A lysine on one of the target's helices is met by a salt bridge, a backbone hydrogen bond and nonpolar packing all at once. The target is a putative pre-16S rRNA nuclease from the Microgenomates group, possibly a single domain of it, and the binder is an antibody Fv. Every structure and binding outcome here comes from prediction, with no measurement behind it.

Target: MLLGIDYGLRNIGLAVSEGDFATPIGTVKVKNVKEALTAVSQIVSKWDISKIVVGVSEGKSKASALAFGTKLKSMLTLPLDYIDETLSSHEARTLRTKNRLEKDKEHAQAAAVILQRWLDSRSEI

Starting Fv: VH: EVQLVESGGGLVQPGGSLRLSCAASGFDFDLYTMHWVRQAPGKGLEWVAATWAAFGHTTYADSVKGRFTISADTSKNTAYLQMNSLRAEDTAVYYCAREKTPYSLELGYWGQGTLVTVSS VL: DIQMTQSPSSLSASVGDRVTITCRASQSIYELFAWYQQKPGKAPKLLIYSASSLQSGVPSRFSGSRSGTDFTLTISSLQPEDFATYYCQQYDDGHTFGQGTKVEIK

Modelled complex:
Amino acid sequence: MLLGIDYGLRNIGLAVSEGDFATPIGTVKVKNVKEALTAVSQIVSKWDISKIVVGVSEGKSKASALAFGTKLKSMLTLPLDYIDETLSSHEARTLRTKNRLEKDKEHAQAAAVILQRWLDSRSEI
Amino acid sequence: EVQLVESGGGLVQPGGSLRLSCAASGFDFDLYTMHWVRQAPGKGLEWVAATWAAFGHTTYADSVKGRFTISADTSKNTAYLQMNSLRAEDTAVYYCAREKTPYSLELGYWGQGTLVTVSS
Amino acid sequence: DIQMTQSPSSLSASVGDRVTITCRASQSIYELFAWYQQKPGKAPKLLIYSASSLQSGVPSRFSGSRSGTDFTLTISSLQPEDFATYYCQQYDDGHTFGQGTKVEIK
Repeated sequence: MLLGIDYGLRNIGLAVSEGDFATPIGTVKVKNVKEALTAVSQIVSKWDISKIVVGVSEGKSKASALAFGTKLKSMLTLPLDYIDETLSSHEARTLRTKNRLEKDKEHAQAAAVILQRWLDSRSEI
Repeated sequence: EVQLVESGGGLVQPGGSLRLSCAASGFDFDLYTMHWVRQAPGKGLEWVAATWAAFGHTTYADSVKGRFTISADTSKNTAYLQMNSLRAEDTAVYYCAREKTPYSLELGYWGQGTLVTVSS
Repeated sequence: DIQMTQSPSSLSASVGDRVTITCRASQSIYELFAWYQQKPGKAPKLLIYSASSLQSGVPSRFSGSRSGTDFTLTISSLQPEDFATYYCQQYDDGHTFGQGTKVEIK
């Protein structure tokens, strides 16, 4: 099982795949990086995750996403790749969220876009 | 104010043991990874070990695996480096360091170091 | 293992000179890279993080840049207090320092 992550300081979008299609599984609200790593570690165990994909985008959030991925890779000893997500959260928001539940789905949908982009890039090899 | 104070350095014979301490203050100890970095006389910096006490997570350089153990006591805000089976090449100033922020990995805060000399 | 090849190992320059120090990673490490300054008898001091971001309190004459796996520290106008040894570090996979560059002022 593969895990896609849309990392934010307060919200973490999650998606999974068995190999072909990425499916959003939810958003976790976190207060700090310790809670973020705890939540992801629990998901990795629950879904028997064997590879992680973290979205990164240019700008101020890139450094924190890279650092989160490195901490996660070190703690879990799992393969971890980064994928350019510059438009992933934007692509999810083009569906025009109208309430809190749709905003929560936005982060999970962004994680699915991230993971799907990685899956698609793998098949071009 | 972030402060890191190393102690426990000294002279020890090859094959001996020594325990270093890093007393930390001015931050939430559970949010950070604590590091040991050493510098042999006249040489460059070498990363040694790290611990994130909140997760019980530890990592080591290959040169010290099996001989050194990093640990922490969260109630005392103190990280430790237990050094066993010491060799002459372990002679160095040992620095304690902390990440710049909980969201980063670069070493933003350093102690003044403690000298370990391994000599017959 | 990620290797960091730092050059030169030492240099001598005059006050006011532009100084450039380079570090090459053996594989992609993104911006998970820092520069440190160390003066004799002192602990290292973080200078630049995330390849190009200045640490608080570091003078603007210091700058960092990345081109692929090549990282550069530049001092635009060398000052007497810049006499030190400089170390690069990667933190993408484990932690690796370069060998250091000793900067001596003529």

Numbering runs sequentially along each chain. Binder residues carry VH or VL, and unprefixed residues are the target's. That lysine is K71, held by VH E99 and VH S104, with VH W52 and VH L105 alongside. VH also covers K34, L37 and M75, while VL reaches K62, L66 and Y82. The starting Fv is the first working design.

Problem: What does VH F55W/L105F do?

Solution: It is predicted to be very damaging, leaving no reliable pose. VH F55 in CDR-H2 lies against K34, L37, T38 and M75, and VH L105 in CDR-H3 against A67, T70 and K71. Both replacements add bulk, so either might crowd the helices.

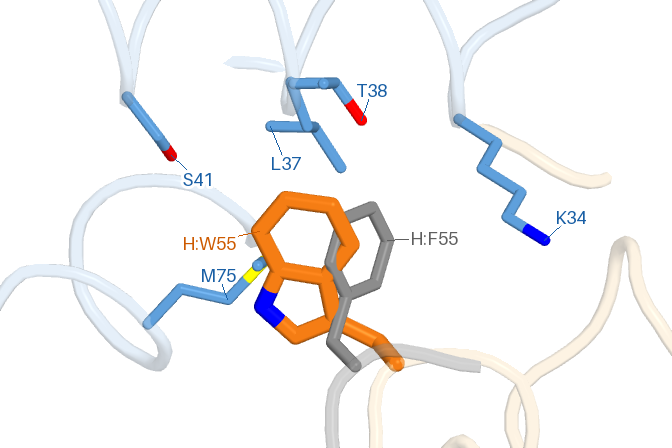
VH F55W near K34, L37, T38 and M75, with the old side chain gray, the new one orange and target residues blue. Only one of the repeated predictions is pictured each time, with dashes for its possible hydrogen bonds; the text counts only contacts that most of the models share.

Problem: How does VH Y103W/VL Y30L fare?

Solution: Severe damage is predicted, and the complex becomes uncertain. VH Y103 normally rests on L9, N32 and V33, and VL Y30 in CDR-L1 on L66 and Y82. Tryptophan may be too wide, or leucine too short.

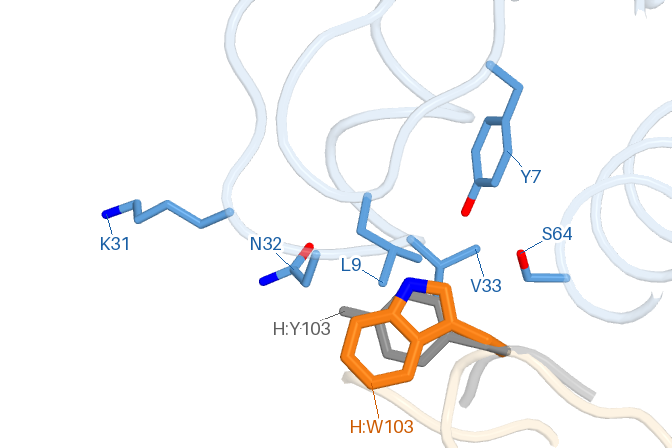
VH Y103W beside L9, N32 and V33.

Problem: What follows from VH W52F/VL S50N?

Solution: This mutant is predicted to be advantageous and becomes the working design. The tryptophan spanned V33, K34, L37, K71 and M75, whereas phenylalanine keeps only L37. VL position 50 grazes A63 before and after, and VL D92 loses its backbone hydrogen bond to K73. These thinner contacts do not explain the gain.

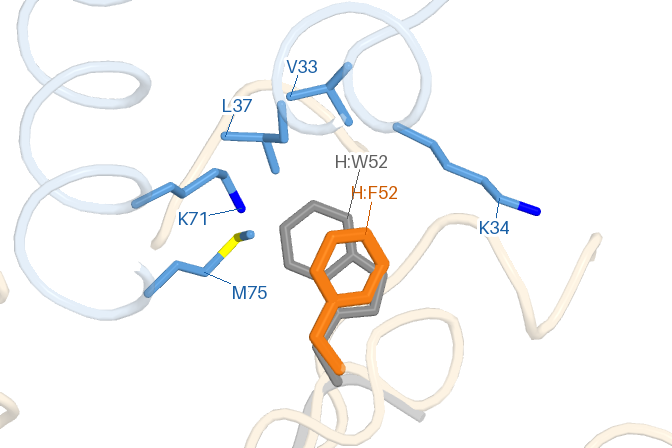
VH W52F among V33, K34, L37, K71 and M75.

Problem: What about VH F55S/Y103L?

Solution: The pair is predicted to be highly damaging. No dependable pose forms once the rings covering L37 and V33 are gone, perhaps because too much nonpolar packing goes with them.

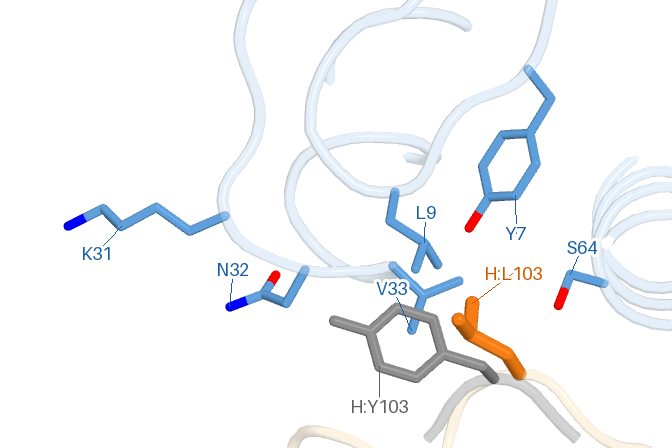
VH Y103L near L9, N32 and V33.

Problem: And VH F55S/H57Y?

Solution: Heavy damage is predicted, with no credible docking. VH H57 hydrogen-bonds to S74 and leans on M75, a geometry the longer tyrosine may not reproduce. Serine at VH 55 could equally be responsible.

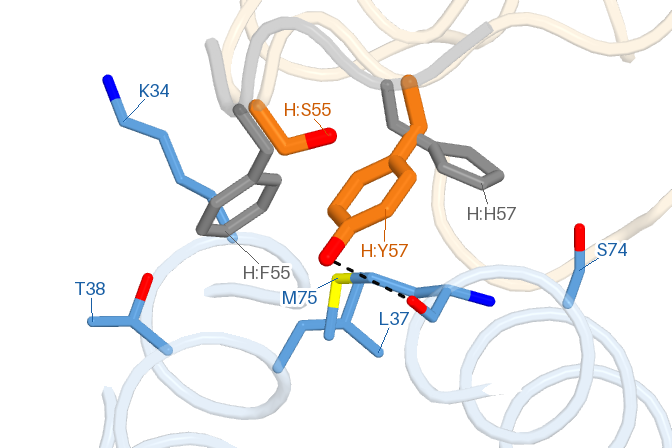
VH F55S/H57Y facing K34, L37, T38, S74 and M75.

Problem: How does VH F55V/VL Y91R compare?

Solution: It is predicted to be damaging. Valine leaves L37 and only brushes K34, T38 and M75, suggesting insufficient reach. VL position 91 skims T70 with either side chain. New contacts, from VH F52 to K34 and from the VH P102 backbone to K71, do not make up the loss.

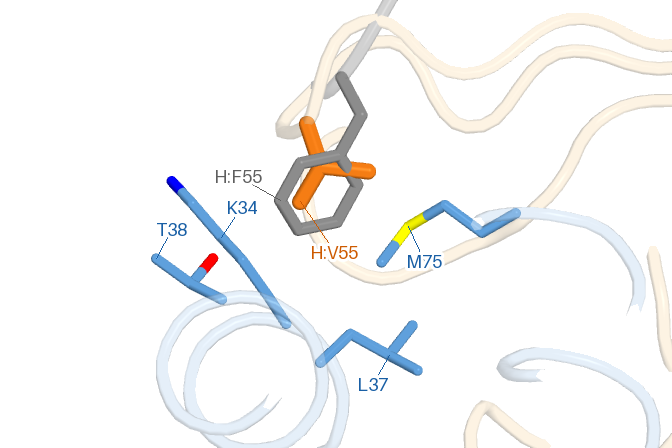
VH F55V with K34, L37, T38 and M75.

Problem: What happens with VH H57I/VL E31Y?

Solution: The mutant is predicted to be strongly damaging and cannot be placed with confidence. Isoleucine cannot make histidine's hydrogen bond to S74, and tyrosine cannot make glutamate's salt bridge to K62. Either loss could matter.

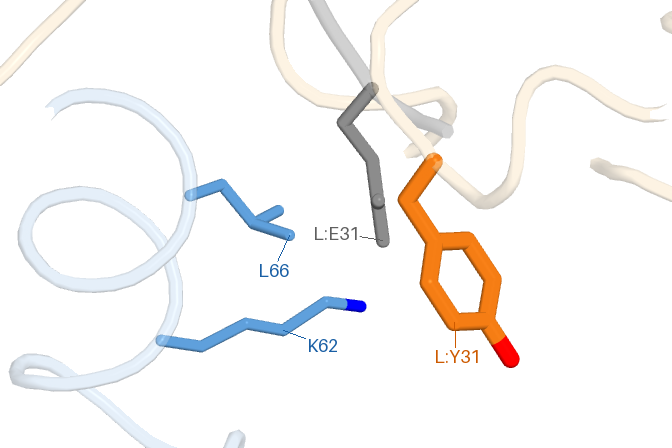
VL E31Y beside K62 and L66.

Problem: What is the effect of VL Y30R/N50S?

Solution: These replacements are predicted to be damaging. Arginine still lies along L66 and Y82, the restored serine still grazes A63, and the VH P102 backbone bonds to K71. The contacts reveal no cause.

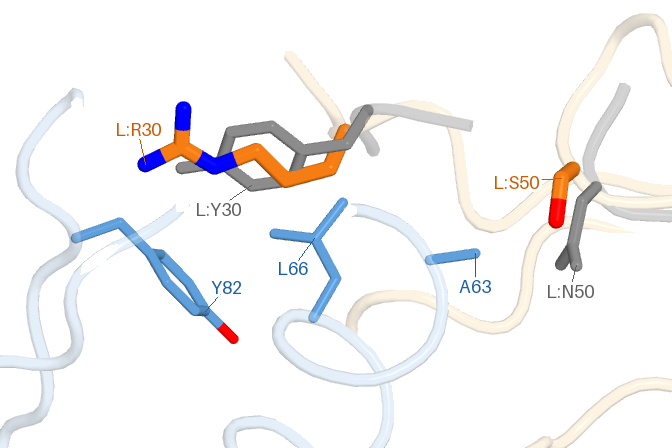
VL Y30R/N50S near A63, L66 and Y82.

Problem: Where does VH H57Y/L105F lead?

Solution: It is predicted to be very damaging, with no trustworthy pose. Larger rings may fit poorly where histidine meets S74 and leucine meets A67, T70 and K71. Each replacement has appeared in another heavily damaged mutant, but neither alone.

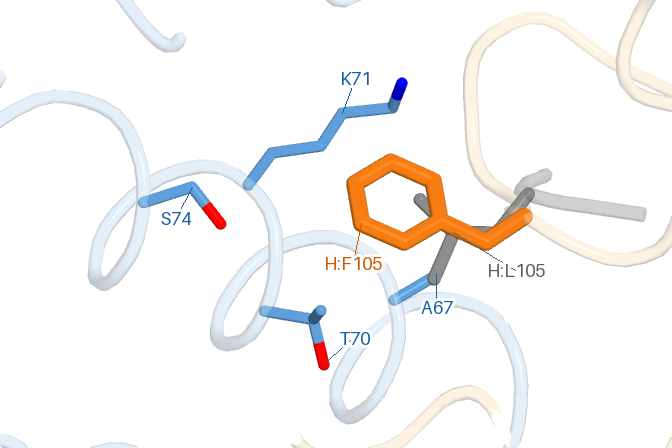
VH L105F against A67, T70, K71 and S74.

Problem: How does VH G56N/VL Y30R perform?

Solution: It is predicted to be tolerated, about level with the working design, which stays. VH position 56 makes no lasting target contact either way. Arginine again covers L66 and Y82, VL E31 gains L66, and the VH P102 backbone bonds to K71. The earlier loss with arginine may therefore have come from VL N50S, unless VH G56N compensates here.

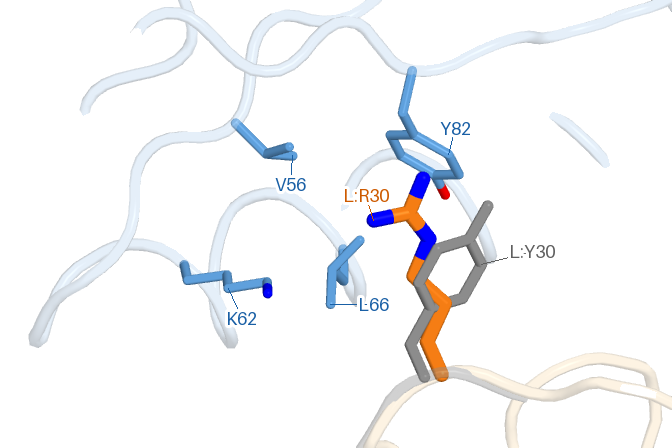
VL Y30R with K62, L66 and Y82.

Problem: What does VH L31Q/L105G bring?

Solution: Severe damage is predicted, and no convincing pose remains. VH L31 in CDR-H1 packs against N32 and K34, where glutamine would be more polar. Glycine removes the side chain covering A67, T70 and K71, and may also loosen CDR-H3.

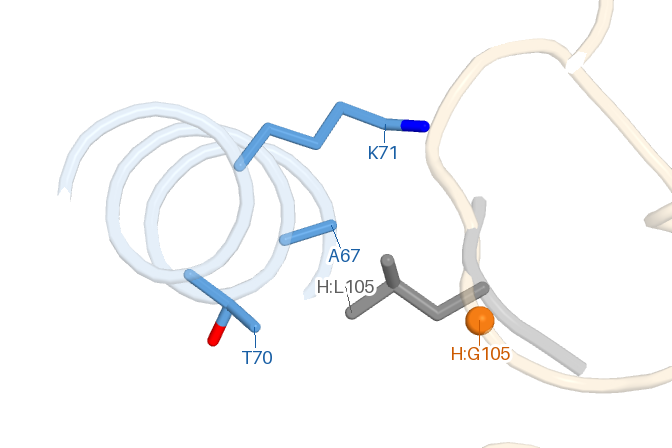
VH L105G near A67, T70 and K71, with the mutant laid onto the earlier design's pose.

Problem: What comes of VH A54S/P102E?

Solution: The pair is predicted to be advantageous and is carried into the working design. Proline only skimmed V33 and K71, but glutamate settles against N32 and V33 and hydrogen-bonds to the V33 backbone. Serine keeps alanine's contact with K34. VH F52 gains K34 and M75, while VH D30 loses its salt bridge to K34. The new hydrogen bond is a plausible cause, though untested alone.

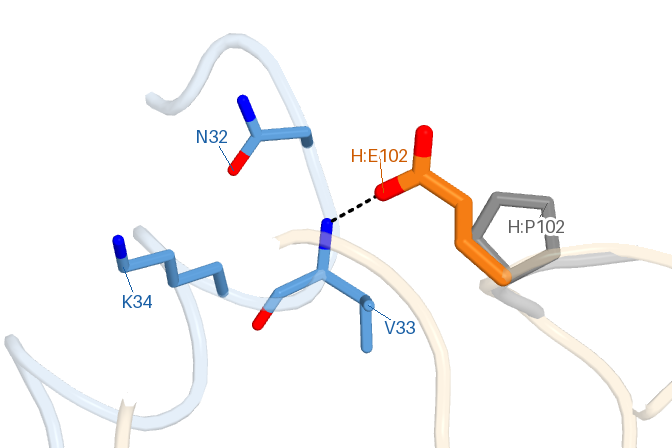
VH P102E beside N32, V33 and K34.

Problem: How does VH F55L/VL Y30K turn out?

Solution: An advantageous result is predicted, making this the working design. Phenylalanine was by now touching L37 and T38; leucine meets K34 and L37 instead, and VH F52 lets go of M75. Lysine keeps tyrosine's contacts with L66 and Y82, probably through its long hydrocarbon stem. Leucine may offer reach that valine lacks, but either replacement could supply the gain.

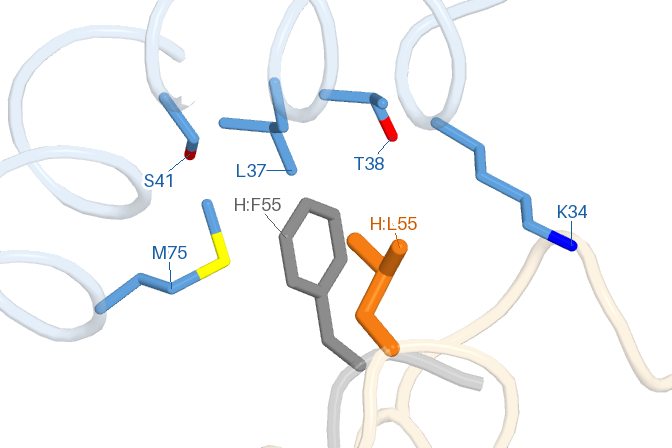
VH F55L near K34, L37, T38 and M75.

Problem: What does VH T59Y/E102H change?

Solution: It is predicted to be damaging. Tyrosine presses on S74, which threonine only brushed, but VH H57 loses its hydrogen bond there. The new histidine still touches N32 and V33 yet lacks the bonds glutamate made to the V33 backbone and, through its own backbone, to K71. Added packing apparently cannot repay the lost hydrogen bonds.

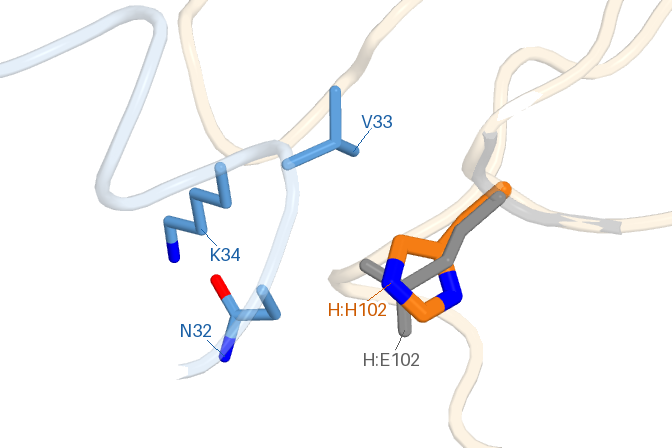
VH E102H beside N32, V33 and K34.

The best design carries VH W52F/A54S/F55L/P102E and VL Y30K/S50N. It is predicted to be far better than the start, with a confidently modelled interface.

Final Fv: VH: EVQLVESGGGLVQPGGSLRLSCAASGFDFDLYTMHWVRQAPGKGLEWVAATFASLGHTTYADSVKGRFTISADTSKNTAYLQMNSLRAEDTAVYYCAREKTEYSLELGYWGQGTLVTVSS VL: DIQMTQSPSSLSASVGDRVTITCRASQSIKELFAWYQQKPGKAPKLLIYNASSLQSGVPSRFSGSRSGTDFTLTISSLQPEDFATYYCQQYDDGHTFGQGTKVEIK

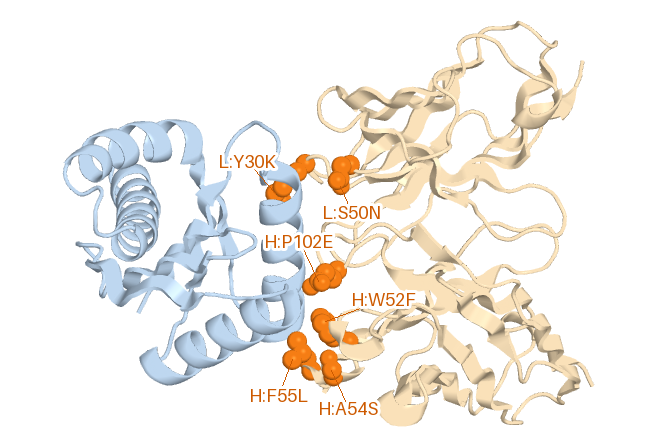
The final complex, with the target pale blue, the binder pale orange and side chains that differ from the start as orange spheres.

The predictions favor moderately sized nonpolar side chains around K34 and L37, namely VH L31, F52 and L55. In CDR-H3 they favor VH Y103 over L9 and V33, VH L105 over A67 and T70, and a hydrogen-bond acceptor, VH E102, at the V33 backbone. VH E99 and the backbones of VH E102 and S104 hold K71, while VH H57 bonds to S74. VL contributes an acid at 31 for K62, and a long side chain at 30 for L66 and Y82.

They disfavor serine, valine or tryptophan at VH 55, replacing VH H57, Y103 or L105, and trading hydrogen bonds or salt bridges for bulk. Because every mutant pairs its replacements, each single-position preference remains an inference.